Fitting a nanobody to an SRPBCC family protein

This site asks a binder to deal with charged and nonpolar groups lying side by side. Carboxylates are costly to strip of water unless they find polar partners, while the hydrocarbon nearby calls for a close fit in shape. The target is an SRPBCC family protein from Myxococcota, possibly a single domain of it, and the binder is a nanobody of 116 residues. All structures and binding effects described here are computed, not measured.

Target sequence: MRRCDISLELDCPPERFWQLYFDADFNRETFVDALGWEPPTILEFRSDEREIVRNLSARPRLDIPGKVAKLIGEQLGYREWGRFDRGRSEFVFRHRTNIFGERMKMSGRSSGEPLGEARMRWRTKIDIECSILGVGRLLERTVEQNIEKSYPVCARYWNRWLAAHPNAKSAS

Starting nanobody: EVQLVESGGGLVQAGGSLGLSCSASGLISNIYRYGWYRQAPGKQREFVARIRLLNIADYADTVKGRFTISRDNAKNTVYLQMNSLKPEDTAVYYCSSRDYLGNDYWGQGTLVTVSS

This is the structural model for those sequences.
Amino acid sequence: MRRCDISLELDCPPERFWQLYFDADFNRETFVDALGWEPPTILEFRSDEREIVRNLSARPRLDIPGKVAKLIGEQLGYREWGRFDRGRSEFVFRHRTNIFGERMKMSGRSSGEPLGEARMRWRTKIDIECSILGVGRLLERTVEQNIEKSYPVCARYWNRWLAAHPNAKSAS
Amino acid sequence: EVQLVESGGGLVQAGGSLGLSCSASGLISNIYRYGWYRQAPGKQREFVARIRLLNIADYADTVKGRFTISRDNAKNTVYLQMNSLKPEDTAVYYCSSRDYLGNDYWGQGTLVTVSS
Repeated sequence: MRRCDISLELDCPPERFWQLYFDADFNRETFVDALGWEPPTILEFRSDEREIVRNLSARPRLDIPGKVAKLIGEQLGYREWGRFDRGRSEFVFRHRTNIFGERMKMSGRSSGEPLGEARMRWRTKIDIECSILGVGRLLERTVEQNIEKSYPVCARYWNRWLAAHPNAKSAS
Repeated sequence: EVQLVESGGGLVQAGGSLGLSCSASGLISNIYRYGWYRQAPGKQREFVARIRLLNIADYADTVKGRFTISRDNAKNTVYLQMNSLKPEDTAVYYCSSRDYLGNDYWGQGTLVTVSS
């Protein structure tokens, strides 16, 4: 098992961030324009006063060593089951890949801490577990390294986007 | 399961202004985007404007600076303010919406006629 703990600063308050995070066009733009992935597909979405439930599928583009590339093959994808708790302002999620079944599990939680009225600290903790004999730790490390590269890319993209959209601060 | 009802169409002289509204009802909690499209006689339906939940708006080049889309989330209503109207703006205007699963919903349309 590997654990990631990633903390980044965003140029909006937490409530605004979660509104953008769950906007389907913004989500697509993050995957495509920030990460260079294929567009995600939202498979389930429910929202009420207490929570948002979202399931999606995605095809990540990983920076992977040749040895790992042979194990993953051509069309690595994952499904995410996610729940945002409005009272706790916390997003909890699980991933399953299309090629490893139950032998590769990812789970995480994200939260936002206000940094004054206009900024926040975005913190995400991710557990990565792979039980594939001989290569499980290599796969865990590869996924960890890609997460540690991609999260800062998203944060930089989001901050550029926020700077380009000052009217978004009046959304409610 | 989502119903959209447009209103505000009519006859207006070139250079004039007209406001359209679209009332949304039904299972609207999953709608994340509204838009306006239009179809002139003998032409294909074309994009006019769209607005997301955070008032992020996009416009067709032919209407930028003249048209403004807005929404009132408390009333579940989307508006299209059309200024500096031209005869080329004559069309049936349709309200649209999209839910998180990718389903599109359409209103019946409202006719806007711009006379010279």

Numbering is sequential along each chain, not by an antibody scheme. At the start, the nanobody's CDR1 meets target A24 and D25, CDR2 spans the acidic D23, D25 and E29 and nearby helical surface, and CDR3 reaches the target strand from I42 to F45. Each variant is built on, and compared with, the best design so far, called the reference. Substitutions are always in the nanobody.

Y100F removes the hydroxyl from a CDR3 tyrosine that hydrogen bonds to the backbone of target F22 and rests against A24, I42 and F45. The prediction is a large setback. No reliable pose emerges, but since only the hydroxyl is missing, its backbone bond is probably an important anchor.

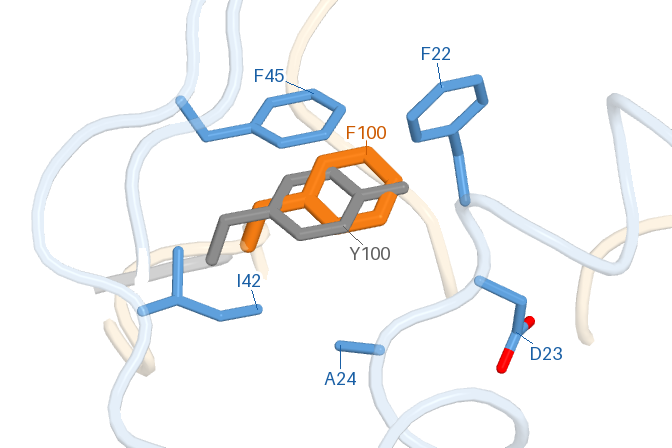
Y100F near target F22, A24, I42 and F45, with the old side chain gray, the new one orange and target residues blue. Dashes in these pictures mark polar contacts in a single prediction; the text goes by what most predictions agree on, which may be fewer bonds.

L54K puts a charge in place of a CDR2 leucine lying against target R16, Q19 and L20. This variant is predicted to bind far less tightly than the reference. It cannot be placed with confidence; a lysine may be unwelcome beside the positive R16 and nonpolar L20.

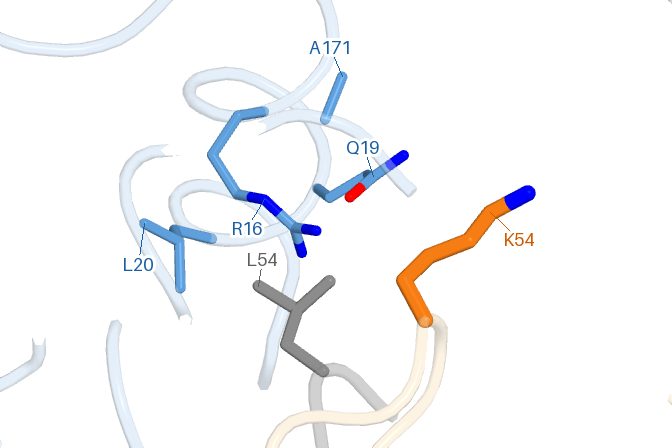
L54K beside target R16, Q19 and L20.

R52K keeps the charge of the CDR2 arginine that forms salt bridges with target D23, D25 and E29. Modelled recognition of the target is much poorer, and the complex has no dependable geometry. Charge alone seems insufficient, perhaps because an amine cannot span several carboxylates as the broad guanidinium does.

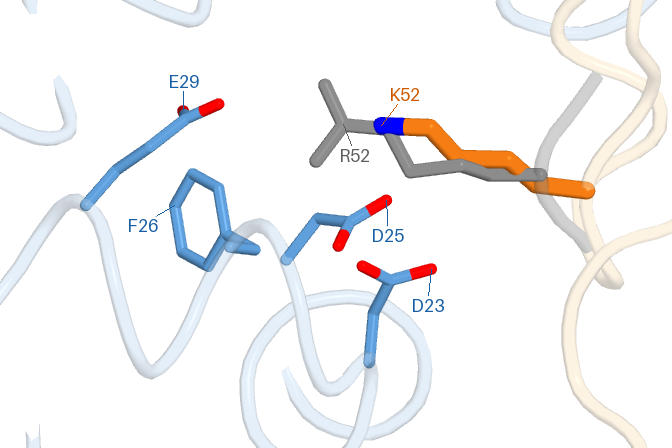
R52K among target D23, D25 and E29.

L53I moves the branch point of a CDR2 leucine that only grazes target D23. Affinity is expected to rise far above that of the reference, and the substitution is carried forward. I53 now sits against D23, binder L54 trades target Q19 for A168, and binder I56 gains target H165. Branching nearer the backbone may reseat the whole loop.

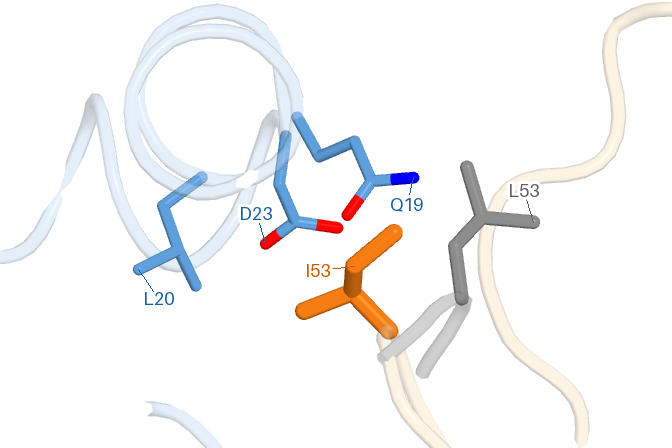
L53I with target Q19, L20 and D23.

R52I makes a hydrocarbon of the arginine, which in this reference pairs with target D23 and E29 and leans on D25. The substitution greatly loosens predicted binding. No trustworthy pose results, plausibly because isoleucine offers those carboxylates nothing in exchange for their water.

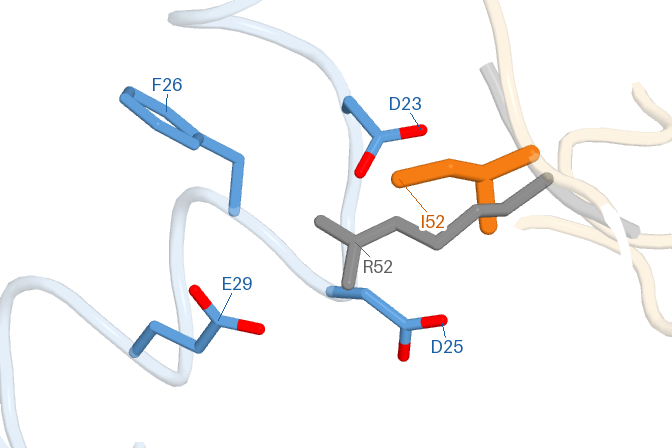
R52I facing target D23, D25 and E29.

Y100Q puts a flexible amide in place of the tyrosine, which here bonds to the backbone of target F22 and touches D23, A24 and F45. The computed result is an improvement, and this becomes the reference. Q100 hydrogen bonds to the backbone of both F22 and A24 while still touching F45. Taken with Y100F, this suggests that reaching the backbone with a polar group matters more than having a ring.

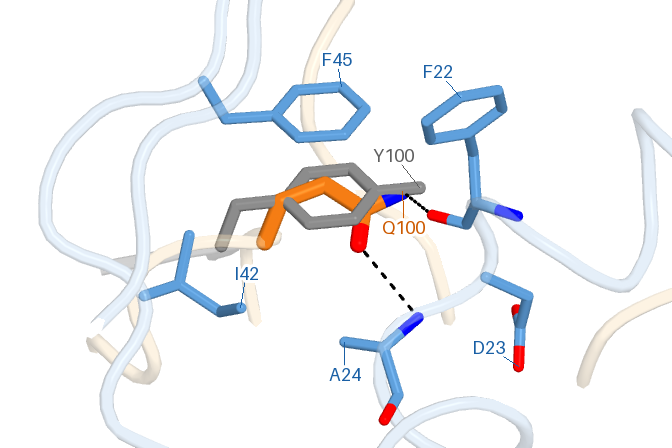
Y100Q beside target F22, A24 and F45.

L101G removes a CDR3 side chain that covers target I42, L43 and E44. The variant is predicted to bind less tightly than the reference. Glycine scarcely reaches I42 and F45, and binder N30 loses a hydrogen bond to the target's F45 backbone. Lost packing and a floppier loop could both contribute.

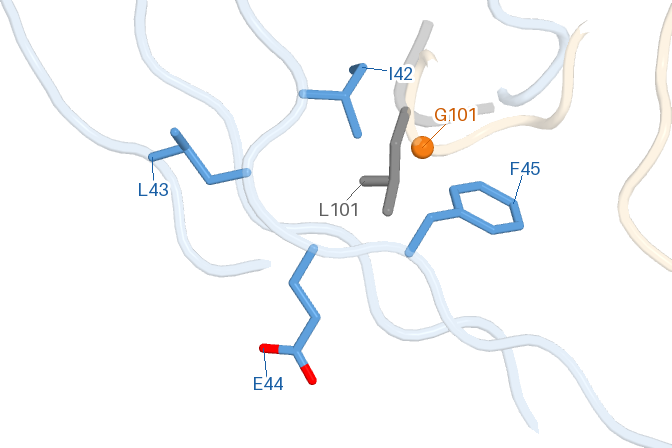
L101G along target I42, L43, E44 and F45.

I53N introduces a polar residue where the isoleucine now nestles against target Q19, L20 and D23. Modelled recognition is poorer. Yet N53 hydrogen bonds to D23, binder Y32 and L54 gain contact with target D23 and Q19 respectively, and binder R52 gains a salt bridge to D25. Apparently these do not repay the loss of the isoleucine's nonpolar fit.

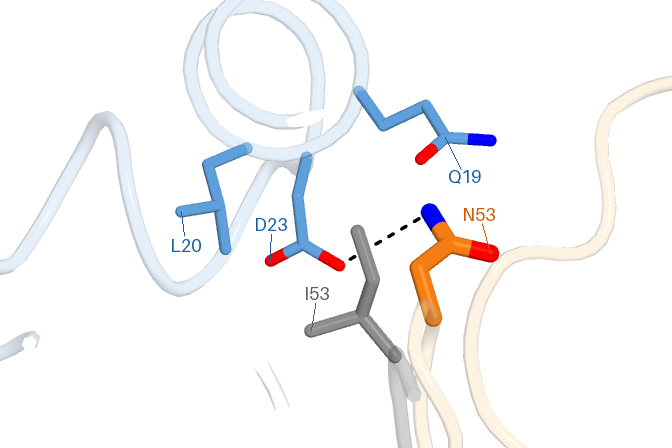
I53N next to target Q19, L20 and D23.

I53K and Q100R together add positive charges, replacing the isoleucine on target Q19, L20 and D23 and the glutamine that touches F45 and bonds to the F22 and A24 backbone. Affinity is expected to sink far below that of the reference. There is no reliable pose, and neither substitution can be blamed alone, but an acidic neighbourhood does not seem to welcome cations everywhere.

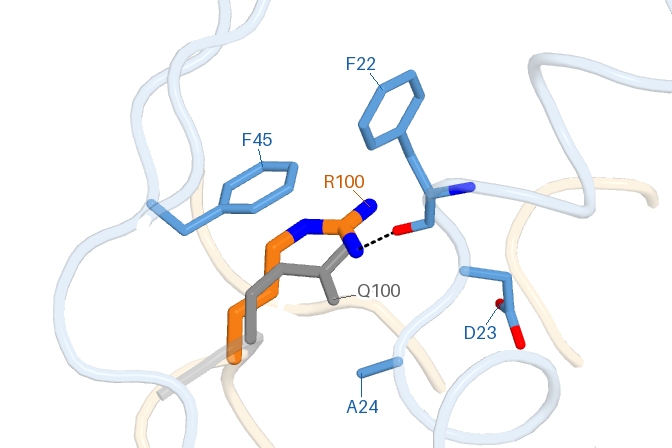
Q100R, one of the paired substitutions, near target F22, A24 and F45.

Y32N and L101V shrink two side chains: the CDR1 tyrosine that lies on target A24 and D25 and hydrogen bonds to D25, and the leucine on I42, L43 and E44. Built into the reference, the pair tightens predicted binding, and both are kept. N32 retains the D25 bond, V101 touches I42, E44 and F45, and binder R33 and R52 no longer press against D25. Less crowding at D25 or a better fit on the strand could be responsible; their shares cannot be separated.

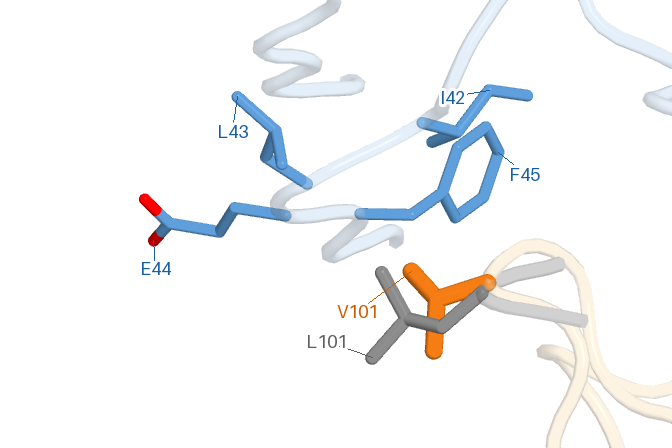
L101V, made alongside Y32N, with target I42, L43, E44 and F45.

R52H puts a shorter, mostly neutral ring in place of the arginine bridging target D23 and E29. The prediction is a setback. H52 hydrogen bonds to D25 but makes neither salt bridge, which fits a need for arginine's charge, reach and shape together.

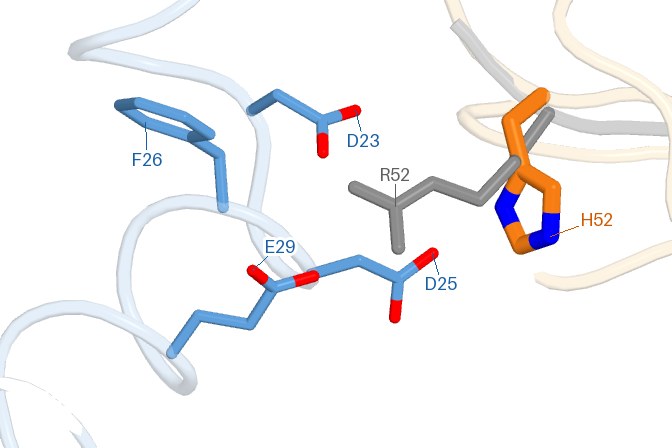
R52H among target D23, D25 and E29.

I56A trims the CDR2 isoleucine that lies against target W161 and H165. This variant is computed to bind less tightly than the reference. Alanine leaves W161 and only brushes H165, so it is probably too small to cover these rings.

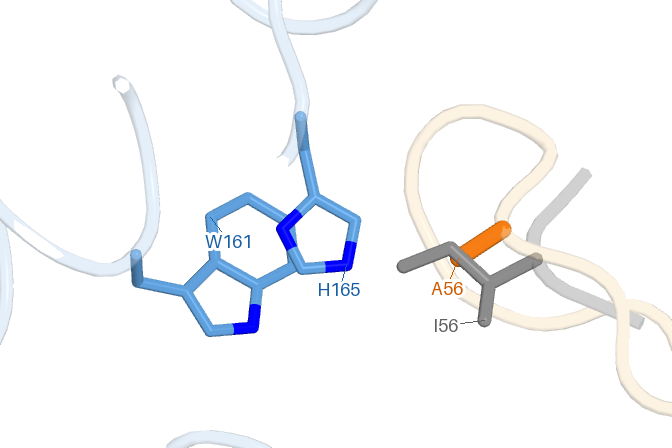
I56A opposite target W161 and H165.

I53R and L54F enlarge adjacent residues, the first touching target Q19, L20 and D23, the second R16 and A168. Predicted recognition is much poorer. R53 hardly meets Q19 and D23, whereas F54 spreads over R16, Q19, L20, D23 and A168, and binder R52 regains packing and a salt bridge with D25. Losing I53 may outweigh these gains, although the phenylalanine could also be at fault.

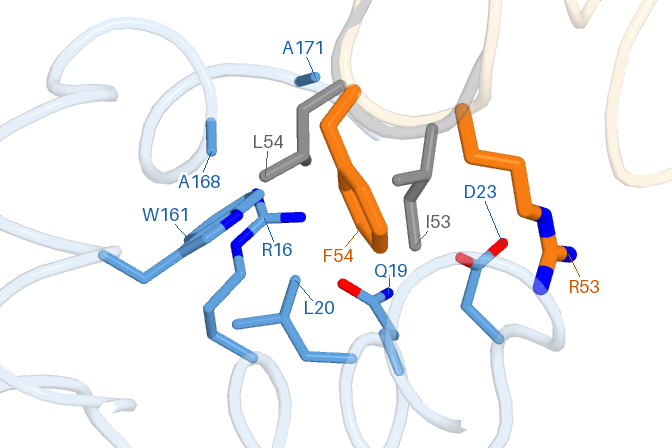
I53R and L54F with target R16, Q19, L20, D23 and A168.

L54I changes only the branching of the leucine on target R16 and A168. Affinity is expected to fall below that of the reference. I54 turns to L20, D23 and W161, while binder I53 loses its hold on Q19, L20 and D23. Farther away, binder S29 gains a bond to the target's S47 backbone and binder Q100 settles against A24. The likely cost is that one isoleucine displaces the other.

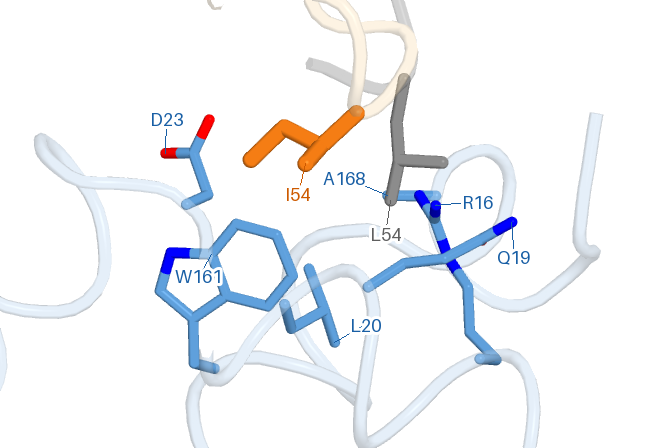
L54I amid target R16, L20, D23, W161 and A168.

Q100T shortens the glutamine, which in this reference bonds to the backbone of target A24 and touches F45. The substitution sharply loosens modelled binding. T100 keeps F45 but lacks the backbone bond, and binder V101 loses F45, although binder N32 picks up a bond to the A24 backbone. Threonine is polar but presumably too short.

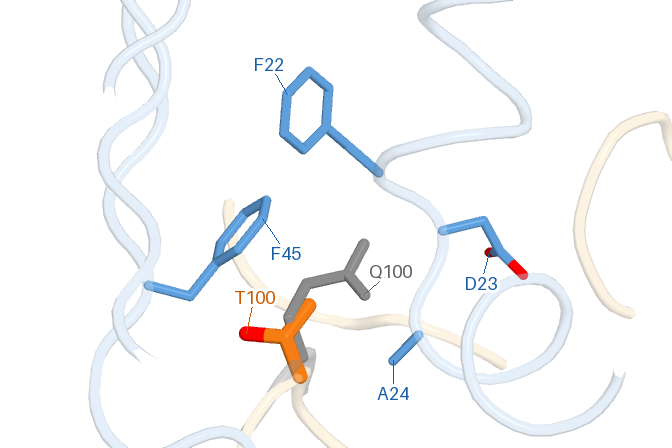
Q100T near target F22, A24 and F45.

R33L removes the charge of the CDR1 arginine paired with target D25. The computed outcome is a setback. Leucine makes only glancing contact with D25, and binder N32 loses its hydrogen bond there too, suggesting that the salt bridge also helps position its neighbour.

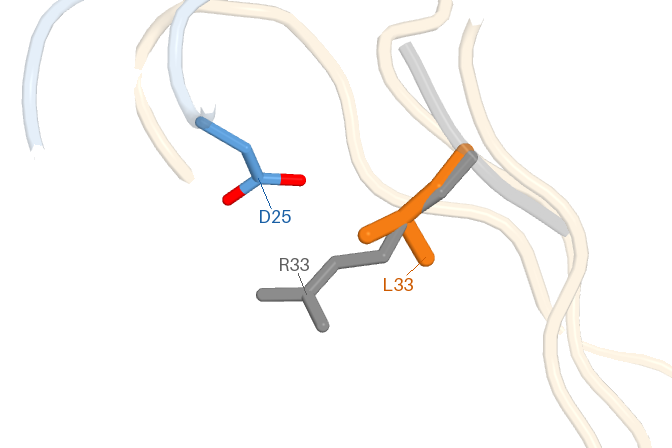
R33L beside target D25.

Q100W puts a bulky indole in place of the glutamine that meets target F45 and the A24 backbone. This variant is predicted to bind far less tightly than the reference. With no credible pose, contacts cannot explain why, but the rigid ring may be unable to present its NH to the backbone.

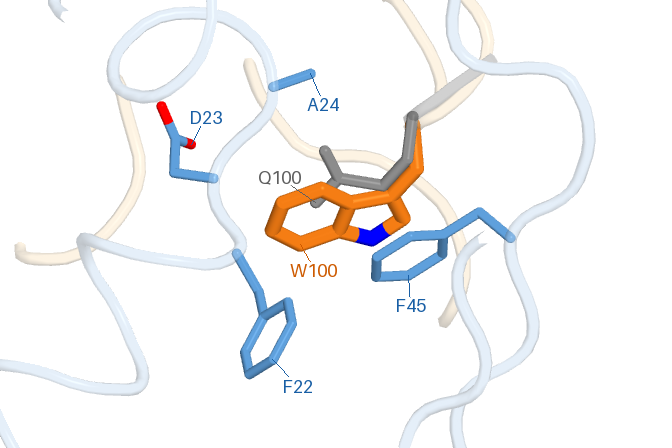
Q100W with target F22, D23, A24 and F45.

The best design overall carries Y32N, L53I, Y100Q and L101V. It is predicted to bind far better than the starting nanobody, and its interface is modelled with confidence.

Final nanobody: EVQLVESGGGLVQAGGSLGLSCSASGLISNINRYGWYRQAPGKQREFVARIRILNIADYADTVKGRFTISRDNAKNTVYLQMNSLKPEDTAVYYCSSRDQVGNDYWGQGTLVTVSS

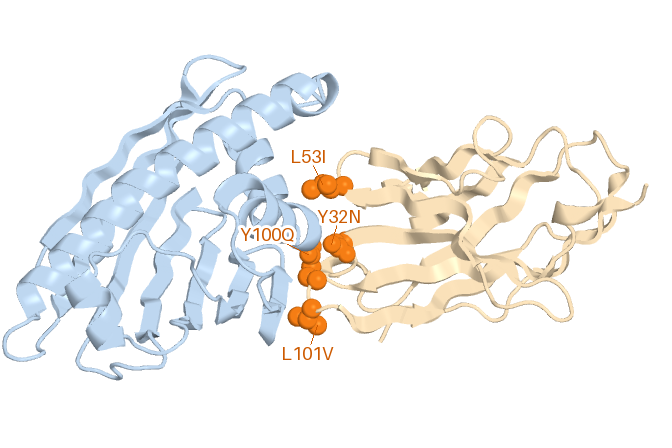
The final complex, with the target pale blue, the nanobody pale orange and side chains that differ from the start as orange spheres.

The predictions favor a binder that meets the target's acidic patch with well-placed arginines: R52 for target D23 and E29, and R33 for D25, supported by a hydrogen bond from N32. Beside these they favor aliphatic side chains of particular shapes, with I53 on target Q19, L20 and D23, L54 on R16 and A168, and I56 on W161 and H165. In CDR3, position 100 does best with a polar group long enough to reach the target backbone around F22 and A24, glutamine being the best tried. Position 101 wants a nonpolar side chain on the strand, although valine was tested only together with Y32N.

The same predictions argue against replacing either arginine, putting positive charge at 54 or a polar residue at 53, trimming 56 or 101 to a stub, or giving 100 a side chain that misses the backbone. They also caution against treating leucine and isoleucine as interchangeable, or taking extra contacts as proof of a better fit.